User: My target is a tail assembly chaperone from Bifidobacterium, or possibly one domain of it, and my binder is a 94-residue minibinder.

Target: MSDTINLTPTPRTPDADQRPIRIQYGDVKMDLPRLDDSTQLPIELIIAGMGAASQGWDNLDNEQKMAFMATILAFLTKQYPKFARELDRKSGDKVRDLGLIFDAWATATTELDPKA

Starting binder: GRELRREEREIRREIRRLDERIERFIERKLEGEPEGGEERARDRHRYFMLNVLAYVYLDRVREILAQPDPDIEEARELLRRARERIERLERAVN

The predicted pose of the binder on its target:
């Protein structure tokens, strides 16, 4: 008798896949998933976002807010090492430029085809 | 002086109004979805993520107002950006 519980991954829906959000920073091009995409976002970002969302932004202290934002930043720099290098080489204000990337990412997410 | 304190109170009231507007927006999007369901949790995450920038702008406005000589024009600009983000999201997914 096997003690293993077998689960089948939920199939991806190829026709529902969305075009990536294309952002260029300096000479670096990035293909980002939608900010609200539970299929394409890495699980670490989904888990951090679900925790923060369940608690509510105003109920997060400053350390929790920084940890959440650091998770987003870690995703960008891990998936796009050239972006991290472009920031280091060219940015006069790295924190401001990260904010611009996130603003563009969030804006493009909201302006693409809505859910459903 | 008195004018500065009046402007600070006005901005603080608007911060509260926008915070409440975000919460009402999220509540409306979750309406009719069963408590504890996967769809509700997914949508809560979705709309939280889409509002993060507005939350950050509002936190920055609070930080400016806490300074001894707050830059009211910067605070108003960030407040405007937060409102724009909220309104864009409401239009996009309404």
């Amino acid at each position: 008798m096997s003690d293993t519980i077998n689960l089948t991954p939920t199939p991806r829906t190829p026709d529902a896949d969305q075009r990536p959000i294309r952002i260029q920073y300096g000479d670096v091009k990035m293909d980002l998933p939608r900010l609200d995409d539970s299929t394409q976002l890495p699980i670490e970002l989904i888990i951090a976002g679900m925790g923060a969302a369940s608690q509510g932004w105003d109920n997060l202290d400053n350390e929790q807010k920084m940890a959440f934002m650091a998770t987003i930043l870690a995703f960008l720099t891990k998936q796009y090492p050239k972006f991290a290098r472009e920031l280091d080489r060219k940015s006069g204000d790295k924190v401001r430029d990260l904010g611009l990337i996130f603003d563009a990412w969030a804006t493009a997410t909201t302006e693409l085809d809505p859910k459903a | 002086g008195r004018e500065l304190r009046r402007e600070e109170r006005e901005i603080r009231r608007e911060i509260r109004r926008l915070d409440e507007r975000i919460e009402r927006f999220i509540e409306r999007k979750l309406e009719g979805e069963p408590e504890g369901g996967e769809e509700r949790a997914r949508d809560r995450h979705r709309y939280f993520m889409l509002n993060v920038l507005a939350y950050v702008y509002l936190d920055r406005v609070r930080e400016i107002l806490a300074q001894p000589d707050p830059d009211i024009e910067e605070a108003r600009e960030l407040l405007r950006r937060a409102r724009e983000r909220i309104e864009r999201l409401e239009r996009a997914v309404n």

What does the site look like?

Reply: It is mostly helical. The target's Trp57, Phe68 and Phe102 form an aromatic centre, bordered by Gly49 and Met50, a loop carrying Asp36, and a polar stretch from Asp103 to Glu111. The binder lays helix 2 across the centre, while helix 3 meets the polar stretch. All structures and binding outcomes here are computational estimates, and none has been measured.

User: The binder's Arg85, on helix 3, hydrogen bonds to the target's Thr107. Does Arg85 to Tyr improve binding?

Reply: No, it is predicted to make binding worse, so the start remains the running best. The mutant cannot be placed reliably on the target. A rigid ring may be a poor replacement for a flexible, charged side chain at this polar edge.

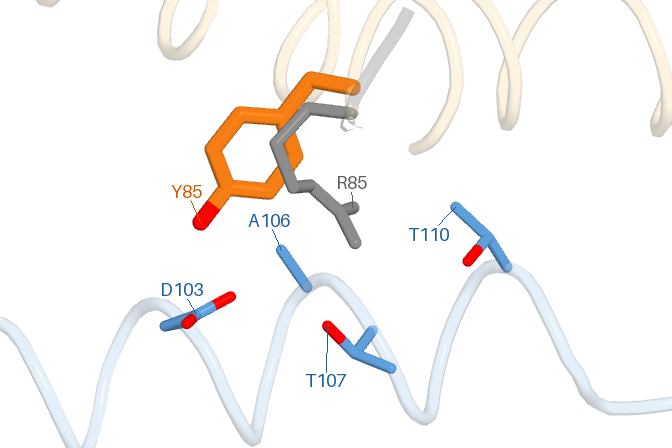
Arg85 to Tyr is overlaid on the earlier pose, with the old side chain gray, the new one orange, and target residues including Thr107 and Thr110 blue. These views use one predicted model apiece and draw its polar contacts as dashes; the description keeps to bonds found in a majority of the models.

User: Is Asp19 to Glu with Asn51 to Ser something I'd regret ordering?

Reply: The binder's Asp19, on helix 1, sits near the target's like-charged Asp58, while Asn51, on helix 2, has no steady partner. You probably would, since predicted binding gets worse. No dependable pose emerges. Glu keeps the negative charge, but the contacts don't explain the decline.

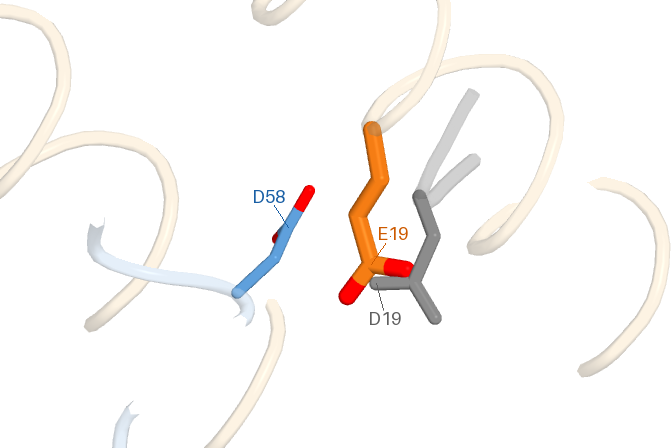
Asp19 to Glu is shown beside the target's Asp58.

User: On helix 2, Val52 rests against the target's Phe68 and Phe102. The binder's Asp59 touches and hydrogen bonds to the target's Trp57 and forms a salt bridge with its Lys65. Does Val52 to Ile with Asp59 to Gln improve complementarity?

Reply: No, modelled binding worsens, and the mutant's placement is uncertain. Neutral Gln cannot keep the salt bridge, and Ile may fit awkwardly among the rings. Either could be responsible.

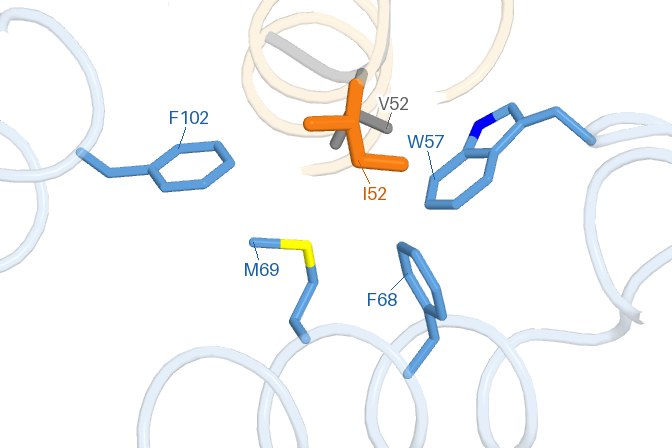
Val52 to Ile appears among the target's Trp57, Phe68, Met69 and Phe102.

User: Predict the outcome of Arg46 to Lys with Arg85 to Thr on complex formation.

Reply: Arg46, on helix 2, forms a salt bridge with the target's Asp36, touches its Lys115 and lies near its like-charged Arg34. The binder's Arg85 bonds to the target's Thr107. Complex formation is predicted to be disfavoured, with no clear bound arrangement. Both replacements are shorter and may fail to reach their polar partners.

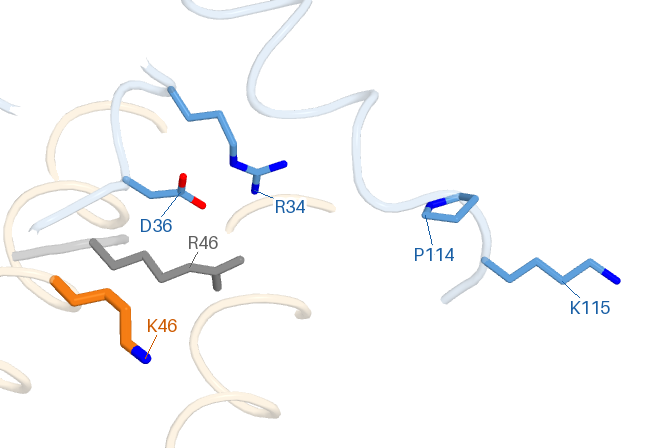
Arg46 to Lys is shown with the target's Arg34, Asp36 and Lys115.

User: Leu53, on helix 2, lies against the target's Phe102 and Asp103. What does Leu53 to His do to affinity?

Reply: It leaves predicted affinity about the same and is not carried forward. His hydrogen bonds to the target's Asp103 and touches its Ala106, but leaves Phe102. The binder's Tyr57 also bonds to that aspartate, while its Ala92 loses the target's Thr110. The polar gains may simply offset the lost packing.

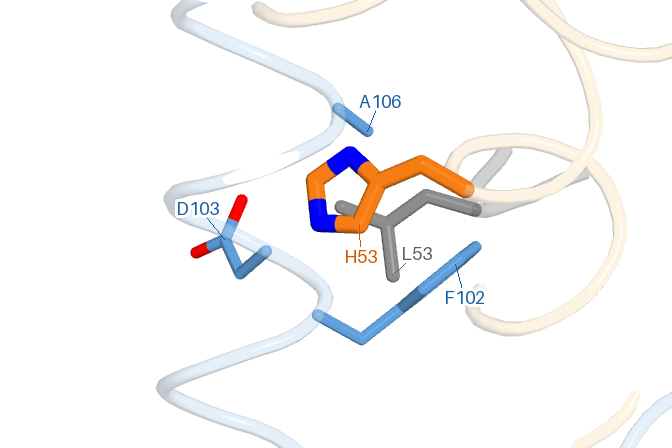
Leu53 to His sits beside the target's Phe102, Asp103 and Ala106.

User: Does Met49 to Phe with Asp59 to Val improve binding?

Reply: Met49, on helix 2, nestles against the target's Leu35 and Phe68, and the binder's Asp59 holds the target's Trp57 and Lys65. The pair makes predicted binding worse and yields no trustworthy pose. Val can form neither of Asp's polar bonds, and Phe may be too rigid for the space Met occupies.

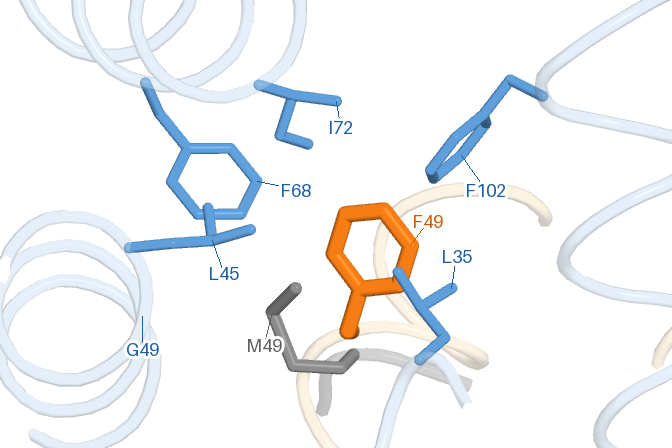
Met49 to Phe is overlaid on the earlier pose, near the target's Leu35, Phe68 and Ile72.

User: Back at the binder's Leu53, beside the target's Phe102 and Asp103, would I regret ordering Leu53 to Tyr?

Reply: Not really; computed binding is about unchanged, and Leu stays. Tyr contacts the target's Gly99 and Asp103, and the binder's Tyr57 gains a hydrogen bond to that aspartate. However, the binder's Met49 and Arg85 lose the target's Leu35 and Thr107, respectively. As with His, this looks like an even trade.

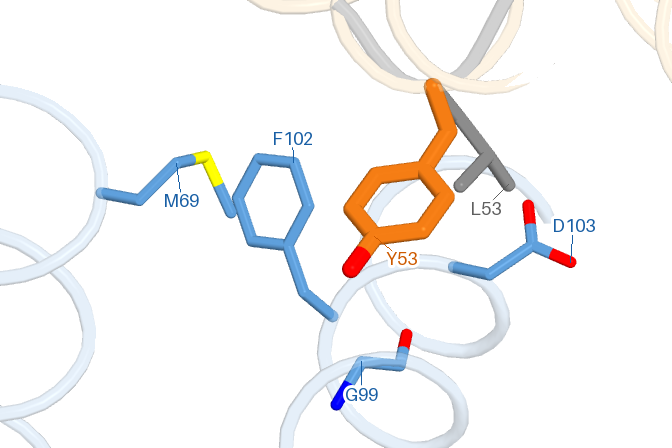
Leu53 to Tyr is shown with the target's Gly99, Phe102 and Asp103.

User: Phe48, on helix 2, fits against the target's Ala52, Ala53, Trp57 and Phe68. Does Phe48 to Ala improve complementarity?

Reply: No, binding is expected to worsen. The new contacts cannot be read with confidence, but a methyl group probably leaves empty much of the hydrophobic space that the ring fills.

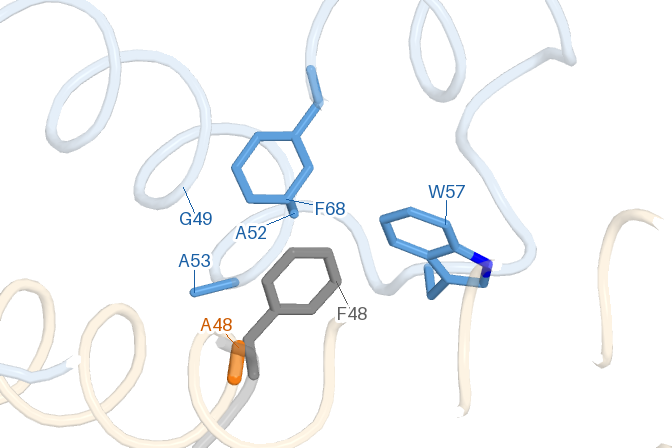
Phe48 to Ala faces the target's Ala52, Ala53, Trp57 and Phe68.

User: His45, on helix 2, touches the target's Gly49 and Met50. Predict the outcome of His45 to Phe on complex formation.

Reply: Complex formation is predicted to be strongly favoured, and this mutant becomes the running best. Phe keeps those contacts and adds the target's Asp36, Ser38, Leu41 and Ile46. A larger, nonpolar ring probably fills this largely hydrophobic pocket better, without the cost of burying histidine's polar nitrogens.

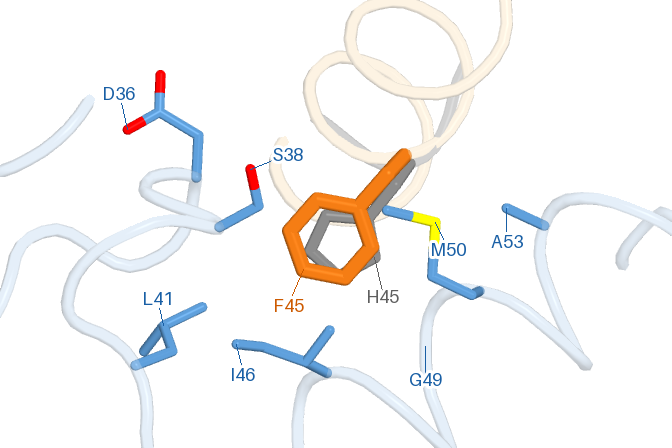
His45 to Phe appears among the target's Asp36, Ser38, Leu41, Ile46, Gly49 and Met50.

User: With Phe45 in the binder, what does Met49 to Phe with Asp59 to Glu do to affinity?

Reply: The binder's Met49 now touches the target's Leu35, Asp36 and Phe68, and its Asp59 still engages the target's Trp57 and Lys65. The pair greatly reduces predicted affinity and gives no reliable pose. Phe may crowd its neighbours, or Glu, despite keeping the charge, may be too long to form the same bonds.

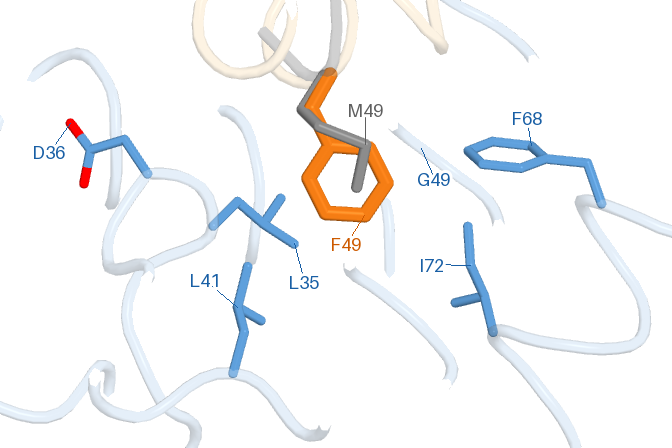
Met49 to Phe is shown with the target's Leu35, Asp36 and Phe68.

User: Does Phe48 to Met with Asp59 to Leu improve binding?

Reply: Both binder residues touch the target's Trp57, with Phe48 also against its Ala52, Ala53 and Phe68, and Asp59 paired with its Lys65. Modelled binding gets far worse, and the bound arrangement is unresolved. Losing the ring's packing and the carboxylate's bonds could both contribute.

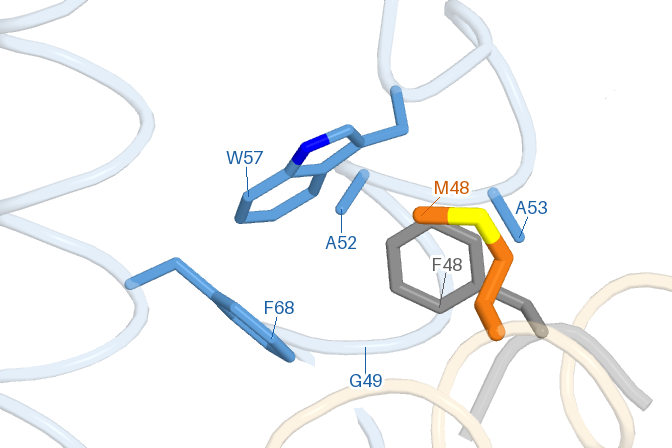
Phe48 to Met lies near the target's Ala52, Ala53, Trp57 and Phe68.

User: Would I regret ordering Asp59 to Gly alone, where Asp meets the target's Trp57 and Lys65?

Reply: Probably; predicted binding worsens greatly. Gly makes no lasting contact with the target, so the hydrogen bond, packing and salt bridge all disappear. This single substitution suggests that Asp59 matters in its own right, although Gly may also loosen the helix.

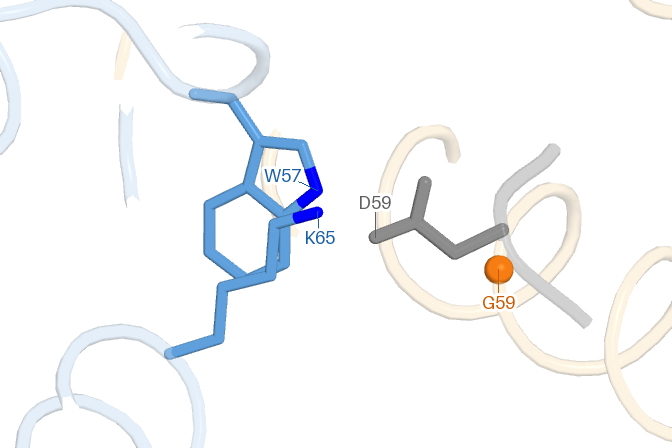
Asp59 to Gly is shown beside the target's Trp57 and Lys65.

User: The binder's Tyr57, on helix 2, only grazes the target's Asp103. Does Tyr57 to Lys improve complementarity?

Reply: No, binding is predicted to be far worse. Lys likewise just brushes that aspartate, so the contacts don't explain the loss. Placing a positive charge near an acid does not guarantee a salt bridge.

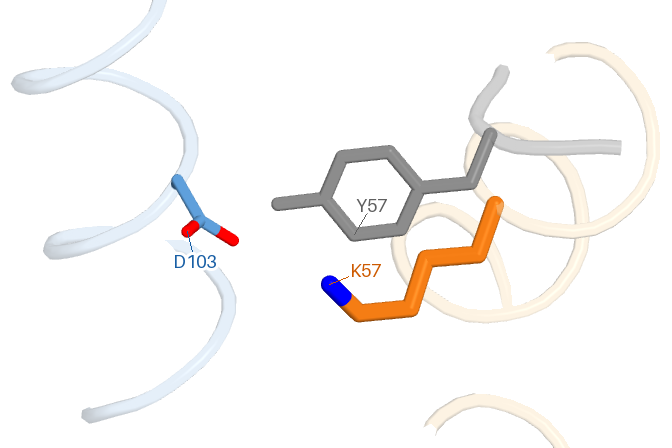
Tyr57 to Lys appears next to the target's Asp103.

User: Predict how Phe45 to Asp with Leu53 to Trp affects complex formation.

Reply: The binder's Phe45 fills the pocket around the target's Leu41, Ile46 and Met50, while its Leu53 currently rests on the target's Asp103. Complex formation is predicted to be strongly disfavoured. Asp retains only Met50 from that pocket. Trp reaches the target's Met69, Gly99, Phe102 and Asp103, and the binder's Arg81 comes near the target's like-charged Arg96. Trading the pocket's ring for a charge plausibly outweighs any added packing, though Trp's own effect is not isolated.

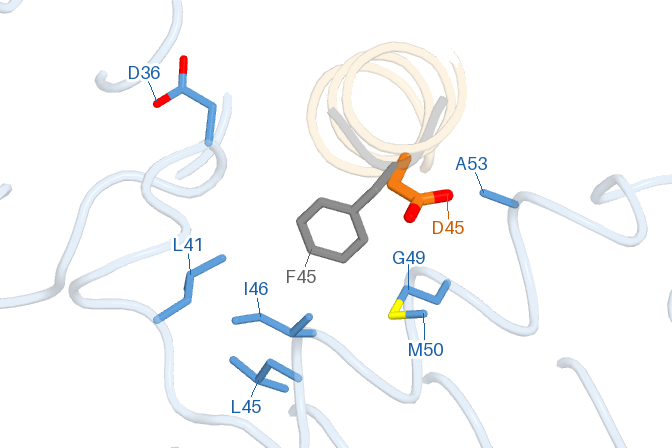
Phe45 to Asp is shown with the target's Asp36, Leu41, Ile46 and Met50.

User: Arg44, on helix 2, leans on the target's Ala53, and the binder's Asp59 bonds to the target's Trp57 and Lys65. What does Arg44 to Trp with Asp59 to Glu do to affinity?

Reply: It sharply reduces computed affinity, and the mutant settles into no convincing pose. Trp may be too bulky here. However, every mutant that replaces Asp59 fares poorly, including both with Glu, which suggests that the acid's length could matter as well as its charge.

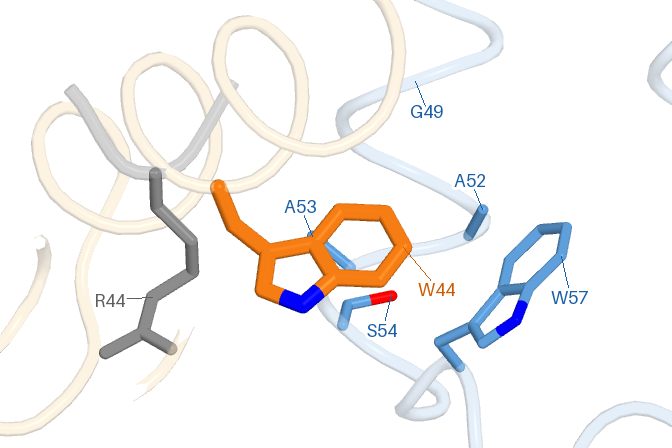
Arg44 to Trp is shown near the target's Ala53, Ser54 and Trp57.

User: The binder's Val52 touches the target's Phe68 and Phe102, and Arg88, on helix 3, lies against the target's Glu111 in a salt bridge. Does Val52 to Leu with Arg88 to Trp improve binding?

Reply: Yes, predicted binding improves, and both join Phe45 in the running best. Leu keeps Val's contacts and adds the target's Trp57 and Met69, perhaps because it branches farther from the backbone than Val or Ile. Trp gives up the salt bridge but covers the target's Thr110 and Glu111, hydrogen bonding to the Thr110 backbone. The binder's Leu53 also gains the target's Thr107. Fuller packing probably helps, but neither substitution can take the credit alone.

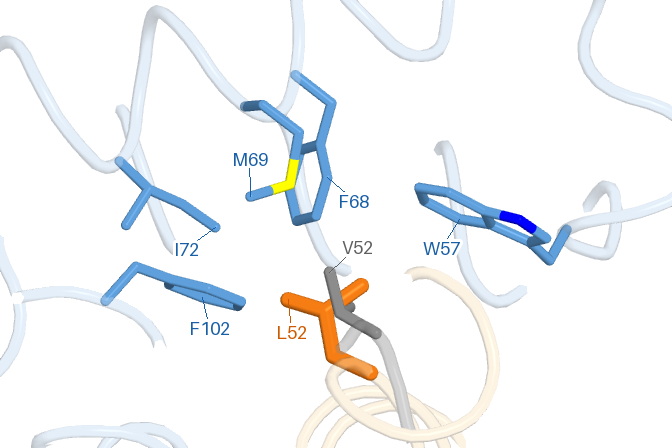
Val52 to Leu sits among the target's Trp57, Phe68, Met69 and Phe102.

User: Is Arg44 to Lys with Arg85 to Thr an order I'd regret?

Reply: The binder's Arg44 touches the target's Ala53, and its Arg85 now has a hydrogen bond to the target's Thr110 and a salt bridge with the neighbouring Glu111. You probably would, as modelled binding gets far worse. Lys finds no steady partner, and Thr only skims the target's Thr110 and Leu112. The binder shifts, so that its Arg12 and Arg16 pair with the target's Asp58 while its Phe48 loses the target's Ala52 and Trp57. The new salt bridges apparently cannot make up for the lost bonds and central packing.

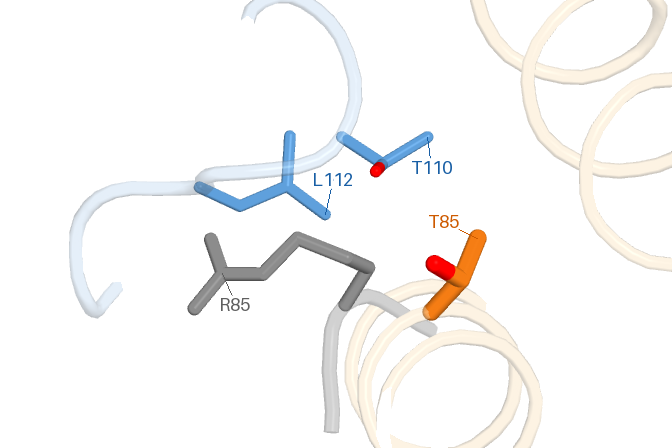
Arg85 to Thr appears beside the target's Thr110 and Leu112, with the earlier binder overlaid on the new pose.

User: Leu89, on helix 3, has no consistent target contact in the running best. Does Leu89 to Val improve complementarity?

Reply: No, predicted binding is about unchanged, and Leu stays. Val has no regular partner either. Elsewhere, the binder's Arg12, Arg16 and Tyr55 gain contacts with the target's Asp58, while its Arg44 and Asp59 lose packing against the target's Ala53 and Trp57, respectively. Position 89 seems to contribute little directly.

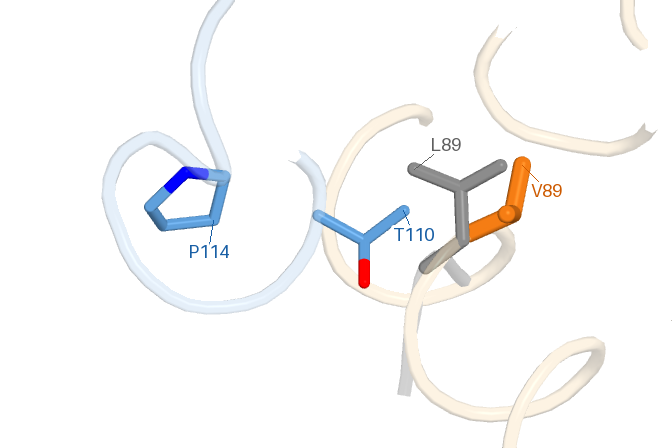
Leu89 to Val is shown near the target's Thr110 and Pro114.

User: Predict the outcome of Phe45 to Tyr with Leu53 to Gly on complex formation.

Reply: The binder's Phe45 occupies the pocket lined by the target's Ser38, Leu41 and Ile46, and its Leu53 lies along the target's Phe102, Asp103, Ala106 and Thr107. Complex formation is predicted to be disfavoured. Tyr hydrogen bonds to the backbone of the target's Leu35 but loses Ser38 and Leu41, while Gly scarcely reaches the target. The hydroxyl may displace the ring, and Gly removes packing and may weaken the helix, but their effects cannot be separated.

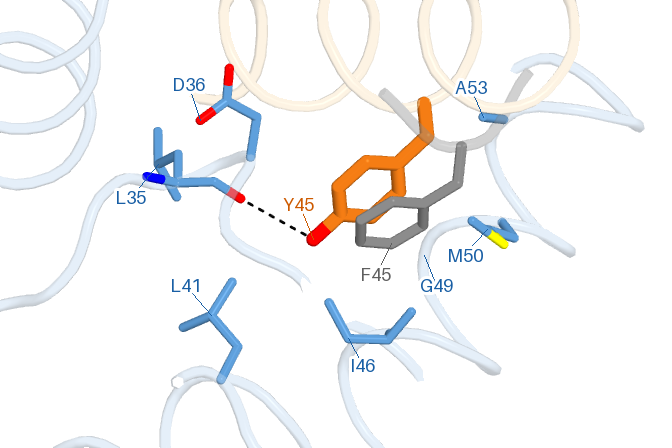
Phe45 to Tyr appears among the target's Leu35, Asp36, Leu41, Ile46 and Met50.

User: Which design is best overall, and what does this target want from a binder?

Reply: The best carries His45 to Phe, Val52 to Leu and Arg88 to Trp. It is predicted to bind far better than the start, with a confidently modelled interface.

Final binder: GRELRREEREIRREIRRLDERIERFIERKLEGEPEGGEERARDRFRYFMLNLLAYVYLDRVREILAQPDPDIEEARELLRRARERIEWLERAVN

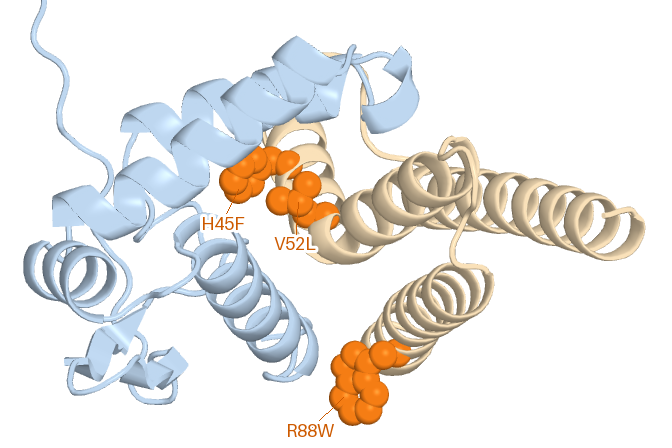
The whole final complex shows the target in pale blue and the binder in pale orange, with the side chains that differ from the start as orange spheres.

The predictions favour a well-filled hydrophobic face on the binder's helix 2. The clearest gain comes from Phe45, in the pocket by the target's Leu41, Ile46 and Met50. The binder's aromatic Phe48, flexible Met49 and aliphatic Leu52 cover the target's aromatic centre. Binder position 53 is more tolerant, accepting Leu, His or Tyr about equally in the starting design.

Around that face, they favour particular polar partners: the binder's short, acidic Asp59 for the target's Trp57 and Lys65, its Arg46 for the target's Asp36, and its Arg85 for the target's Thr110 and Glu111. The binder's Trp88 adds a broad ring at that same edge, though its benefit is seen only together with Leu52.

They argue against shrinking the binder's Phe48, replacing its Asp59 or Arg85, or putting Lys at its position 57. Asp or Tyr at 45 and Gly at 53 also look unfavourable, though that evidence comes only from paired substitutions.